# A minibinder interface on a bacterial DUF6265 protein

A loop tryptophan is the most distinctive residue of this site on a bacterial DUF6265 domain-containing protein, where it shares the surface with phenylalanines and charged loops. All structures and binding effects below were computed, not measured, and remain predictions however plausible they look.

Target sequence: MKTFIIIAFILKGFVLTTNAYTQSEKELEPKLENITWISGNWKGEAFGGQTEENWSKPSGGSMMATFKLINDGSVTFYEIEVIREVNNTLVLQLKHFNNKLEGWETKDETVDFPLKRITKNKVEFEGMTFENISPNEMNVYVGVKHKDGTVETVKFNYKRDKCN

Starting binder, 75 residues: ESSFGGPGGIDANTMLLLLNAAQEAKANNYDEATVEKLKKTAEDAGVTLDQLKAALEDLFAHDPEAAKELIKRVS

The two are predicted to dock like this:
């Protein structure tokens, strides 16, 4: 009987340990109103050049963005991006365009990033994550898949551009 | 996902890998090591030589001299 009581106390310790691990950031509803800190004009660096990313405020059930990569003073490619509220979740969709605005994707194709979760300072899509660092700083992490199945993460450390 | 059609039918993820390798070659004055890395990147992704030439013209549309040199070196 005494040995049995000692085992029960050990099991309680496990329960307390698991409760400590379940205390994480509150998950927010998949609504554009919970990610408005992404909006604005951002400047960063990636792919050996400067990047600019400009996000609208939510309107019409979407946020829309433009992106460009600048190498040696000229645009290498553009993106058009949207985050849409659809089917009680969010999806980020984009297309790429060369320097002459000719598309990489065909008419009916997009590159899609379904939502995983939203917390106060993080929007996690499958393959793309936005991280709120401060009012004037945001990180974006993009996964680039290699042929062997490994994923290389490209980090954009964005600073808010304070132009009017 | 088989419907991604960059230049020559190359998907967006592969286009970004080729961009990185091609810019490294340009930055290193097209030395043998970086050109071979670009060619290997294309081969590993199943990109044919004709597809690679089309991708380089697209990615370097802003810098035609670099495009011509890269195409010359990978041929």

In the starting model, binder helix 1 lay across target F47, F77 and W104. The binder's N-terminal loop and helix 3 also met that tryptophan, while helix 2 reached target K147. Each design was built from and compared with the best one so far, called the parent.

## Helix 1 and its surroundings

The substitutions A12D/D58E did not appreciably change predicted binding, so the parent stayed. Binder D12 kept alanine's contact with target W104 and added H96, but sat near the like charge of E105. On helix 3, E58 still hydrogen-bonded to target N98, but lost the bond to W104 and approached E102. Gains and costs may have cancelled.

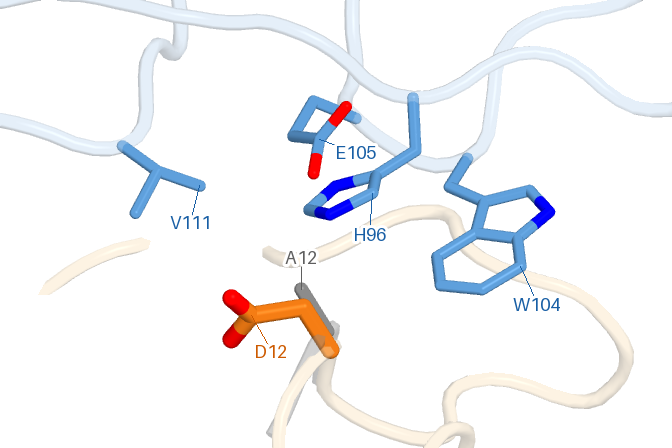
A12D beside target H96, W104 and E105, with the old side chain gray, the new one orange and target residues blue. Only one of the repeated predictions is pictured each time, with dashes for its possible hydrogen bonds; some don't hold up in repeat predictions, and the text doesn't count them.

For N20Q/Q23R, the computed verdict was favorable, and this design became the parent. Binder Q20 stayed against target F47 and gained a hydrogen bond to E152. R23 traded glutamine's hydrogen bond to target N71 for packing there and a salt bridge with D72. Both longer side chains appeared to bring hydrogen-bond donors within reach of the target's acids.

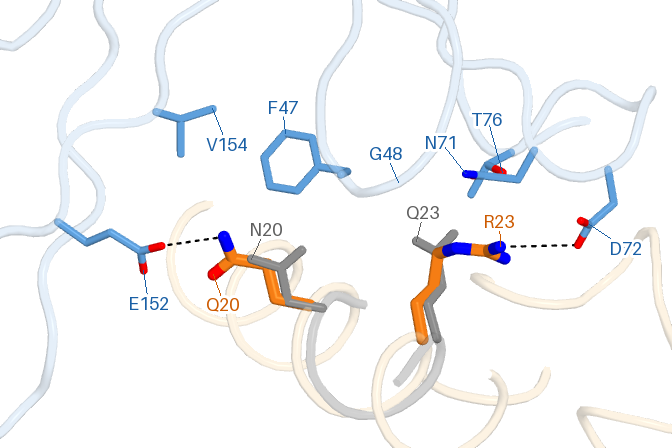
N20Q and Q23R with target F47, N71, D72 and E152.

The binder carrying A12L/R23S fell far short of the parent in predicted binding and was dropped. It could not be placed reliably on the target, leaving no new contacts to interpret. Serine could not replace arginine's salt bridge with target D72, and leucine may have been too bulky where alanine had met target W104.

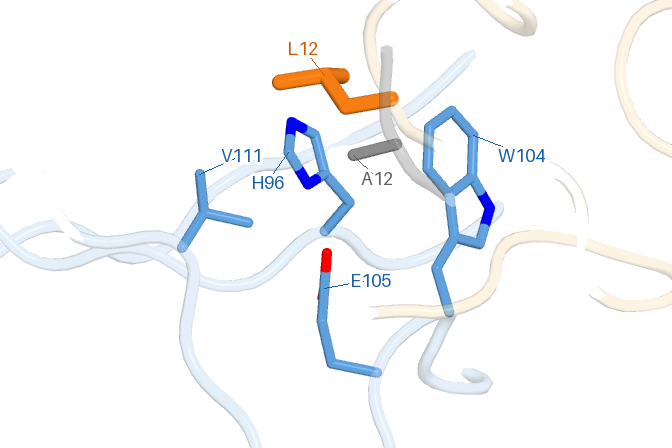
A12L with target H96, W104, E105 and V111.

## The loops flanking helix 1

G6K/H62Y was predicted to destabilize the complex and was not kept. Binder G6, whose backbone bonded to that of target G103 in this parent, gave way to a lysine resting against target T106. Y62 retained histidine's contacts with target S74 and T76 and added N71 and N99. Either the lost backbone bond or the larger ring could have been responsible.

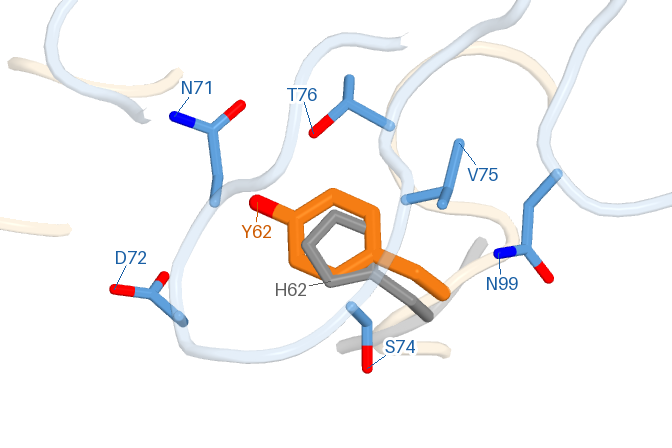
H62Y with target N71, S74, T76 and N99.

Modelled binding after F4W/D44H was about the same, and the parent stood. Both the old and new rings at binder position 4 only grazed the target's W104 loop, and H44 sat more loosely against target K147 than aspartate had. Binder D58 and H62 also lost packing against target N98 and T76, respectively, at no evident cost.

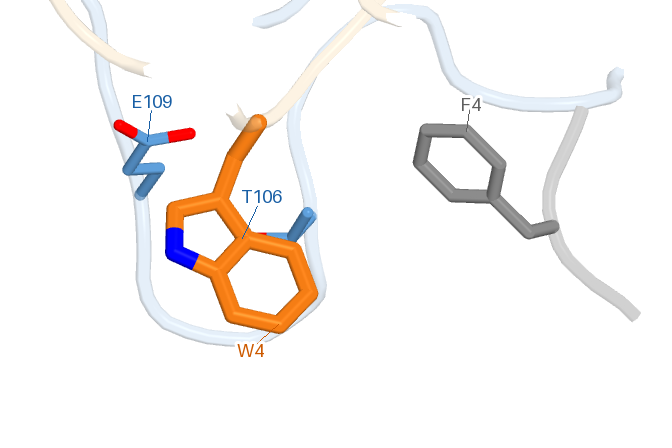
F4W near target T106 and E109, with the old binder superimposed on the new pose.

The pair G5Y/D58M hurt predicted binding and was discarded. Binder Y5, like the glycine before it, scarcely met the target. M58 lay against target N98, E102 and W104 but gave up aspartate's hydrogen bonds to N98 and W104, suggesting that nonpolar contact was a poor substitute for a carboxylate here.

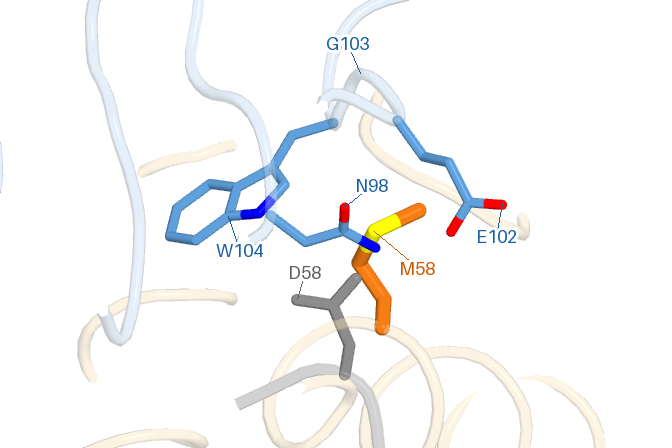
D58M with target N98, E102 and W104.

On F4R/G6Q, the computed verdict was neutral, leaving the parent in place. Binder position 4 remained peripheral as arginine. Q6 moved the backbone hydrogen bond from target G103 to W104 and also leaned on the tryptophan, so glycine was evidently not required.

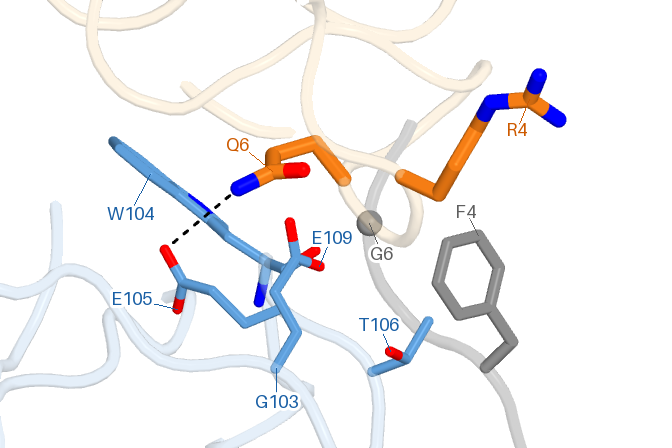
F4R and G6Q with target G103, W104, E105 and T106.

The design with G6S/N13D outperformed the parent in predicted binding and replaced it. Binder S6 bonded to the backbone of target W104 and packed against that residue, as Q6 had without a gain. D13 lost asparagine's hydrogen bond to the target K145 backbone but contacted both V144 and K145. Elsewhere, binder D11 gained a salt bridge with target K147, and binder L16 reached target V144. Added negative charge plausibly suited this lysine-bearing stretch, although neither substitution was tested alone.

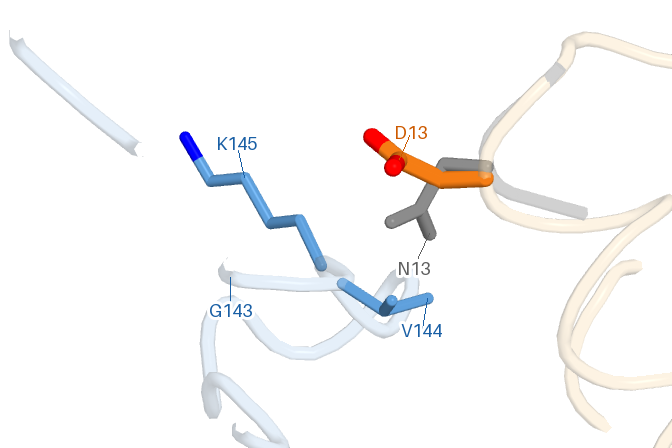
N13D with target G143, V144 and K145.

## Helix 2 and the binder's loops

E32P/E43K left the complex's predicted stability essentially unchanged and was not carried forward. Neither helix 2 position made lasting contact with the target before or after, which probably explains why a proline and a charge reversal were tolerated.

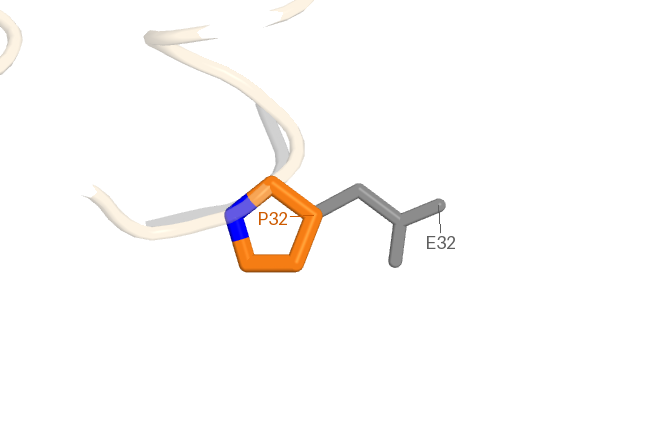
E32P, with no target residue near enough to be drawn.

Expected binding after I10V/H62N was also about the same, so the parent remained. Binder position 10 made no persistent contact with either side chain. N62 exchanged histidine's packing against target S74 and T76 for hydrogen bonds to S74 and the backbones of N71 and S74, apparently an even trade.

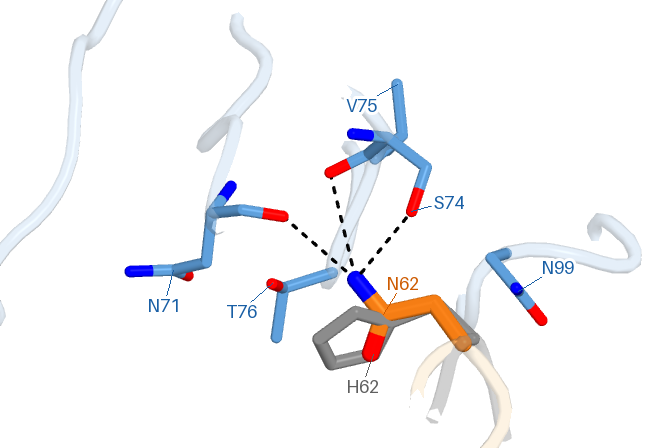
H62N with target N71, S74 and T76.

## The hydrophobic center and its rim

Introducing S6I/L16Q hurt predicted binding badly, and the design was rejected. Binder L16 had spanned target F47, F77, W104 and V144, whereas Q16 kept only W104. A polar amide probably fitted this greasy patch poorly. I6 still touched target W104 but lost the backbone hydrogen bond, which may have added to the cost.

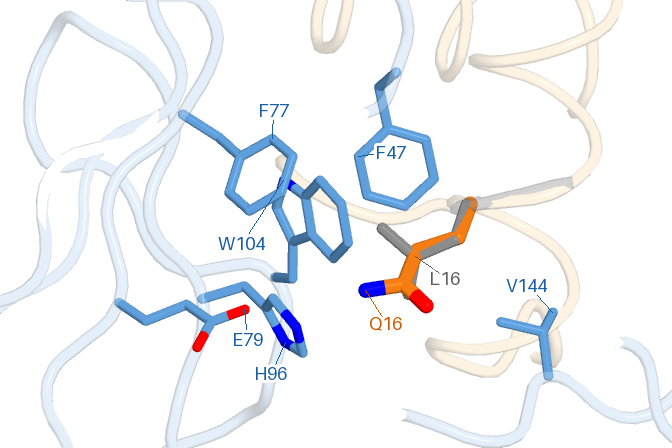
L16Q with target F47, F77, W104 and V144.

For E57K/H62P, the prediction was favorable, making it the new parent. Binder position 57 had no stable target contact as glutamate or lysine. P62 kept the contact with target S74 and swapped T76 for N99. Proline may have stiffened the loop after helix 3, or the charge reversal may have acted at a distance, but the contacts alone did not explain the gain.

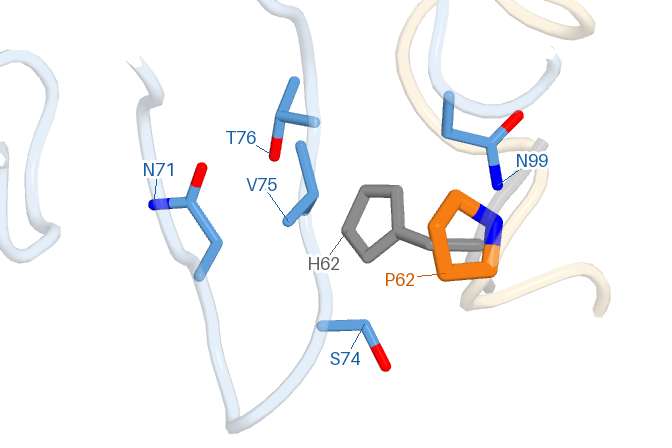
H62P with target S74, T76 and N99.

The binder bearing S6T/L17A underperformed the parent in modelled binding and was set aside. T6 preserved serine's interactions with target W104, while A17 only brushed target V144 and H146, where leucine had packed. That lost nonpolar contact was the likelier cause. In addition, binder D13 slipped off target V144, binder D58 lost its bond to target W104, and binder D44 neared the like-charged target D148.

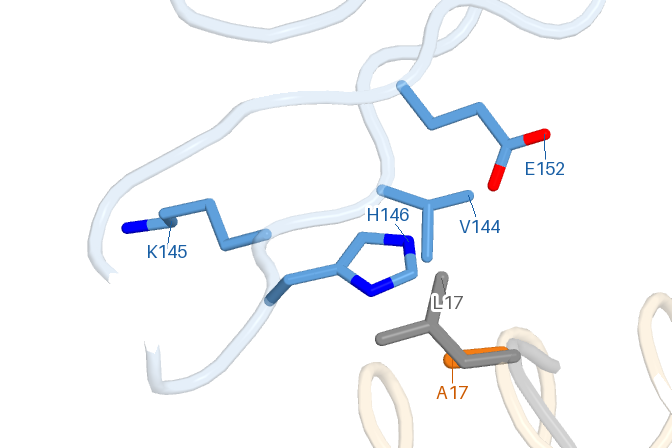
L17A with target V144, K145 and H146.

## The H146 and W104 sides of the site

D44Y/A45V destabilized the modelled complex and was not retained. Both helix 2 positions had only skimmed target K147. Now Y44 rested on target H146 and hydrogen-bonded to D148, and the backbone of binder V45 bonded to target K147. However, that lysine lost its salt bridge with binder D11, which may have outweighed the new contacts.

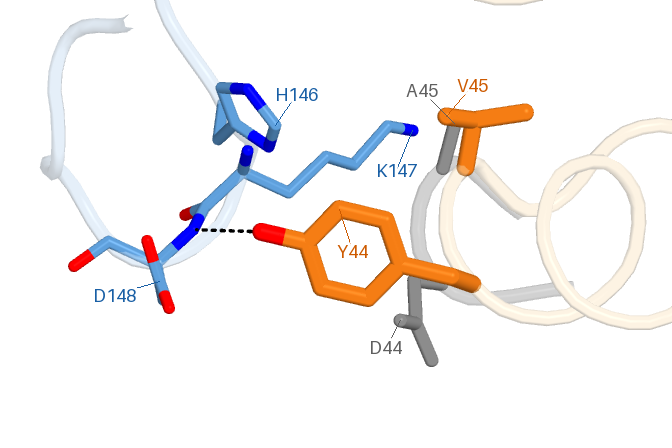
D44Y and A45V with target H146, K147 and D148.

Predicted binding after L16G/L17A was far weaker, and the parent was kept. No dependable placement of the binder emerged. The two leucines had together covered target F47, F77, W104, V144 and H146, so trimming them presumably removed the hydrophobic anchor. Glycine may also have loosened helix 1.

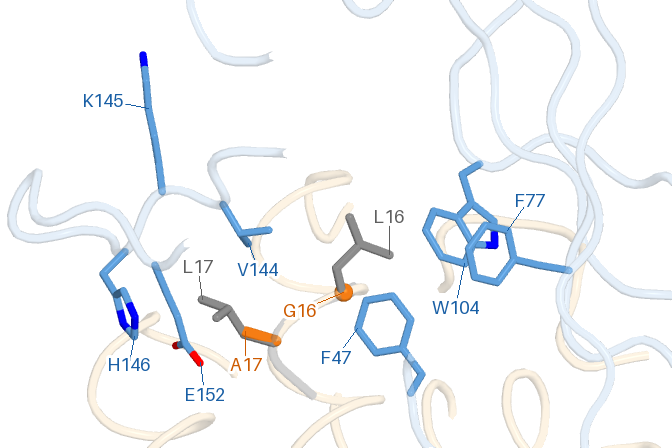
L16G and L17A superimposed on the earlier design's pose, with target F47, F77, W104, V144 and H146.

The combination A12L/A45F greatly harmed predicted binding and was dropped. Both alanines had made only glancing contact. L12 pressed against target H96, W104 and V111, and F45 against target H146 and K147, but binder L16 lost its contact with target W104. The extra bulk may have shifted helix 1. Both designs containing L12 fared very poorly, though each had a second substitution.

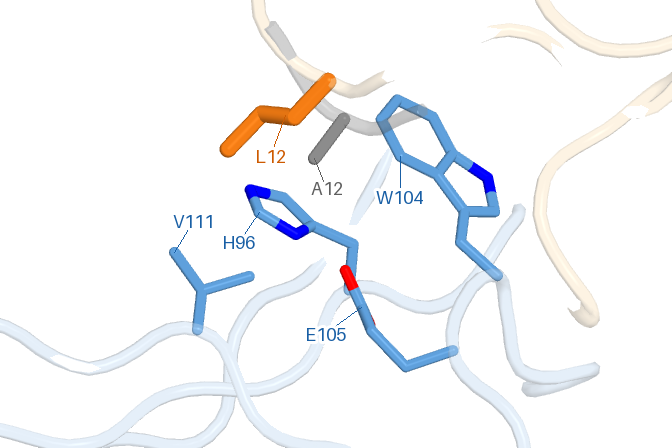
A12L beside target H96, W104 and V111.

With G5V/D58Q, the computed verdict was strongly unfavorable, and the parent held. V5 settled against target T106, which glycine had hardly reached, while binder S6 stopped packing against target W104. Q58 kept the hydrogen bond to target W104 and still touched N98, but no longer bonded to it. A displaced N-terminal loop, the missing carboxylate or both could account for the drop.

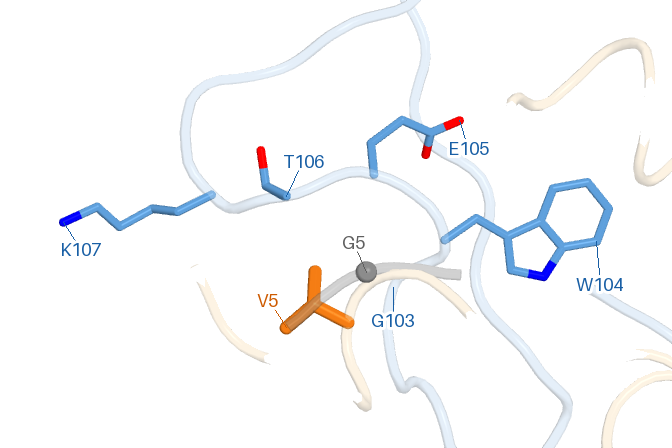
G5V with target G103, W104, E105 and T106.

## The interface as a whole

The best design carried G6S/N13D/N20Q/Q23R/E57K/H62P. Its interface was modelled with confidence, and it was predicted to bind far better than the starting binder.

Final sequence: ESSFGSPGGIDADTMLLLLQAAREAKANNYDEATVEKLKKTAEDAGVTLDQLKAALKDLFAPDPEAAKELIKRVS

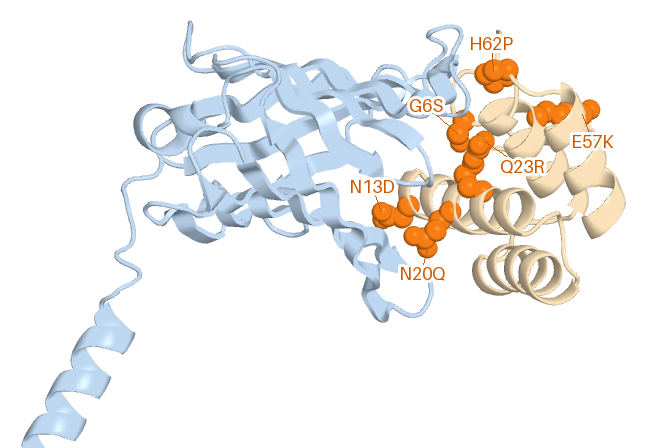
The final complex, with the target pale blue, the binder pale orange and side chains that differ from the start as orange spheres.

The predictions favored a nonpolar face on helix 1, with binder L16 and L17, joined by M15 and L19, covering target F47, F77, W104, V144 and H146. Around it, they favored complementary polar groups: binder Q20 toward target E152, binder R23 and K26 toward target D72, and binder D11 and D13 near target K147 and K145. They also preferred a small residue at binder position 6 that kept its backbone bond to target W104, and a carboxylate at 58 facing target N98. Proline at 62 did well in company with lysine at 57. Because substitutions came in pairs, each single-position preference remains an inference.

The changes to avoid, according to the models, were polar or truncated replacements for the central leucines, bulky hydrophobic residues at binder positions 12 and 45, uncharged residues at 58, and new rim contacts made at the expense of an existing salt bridge or backbone hydrogen bond.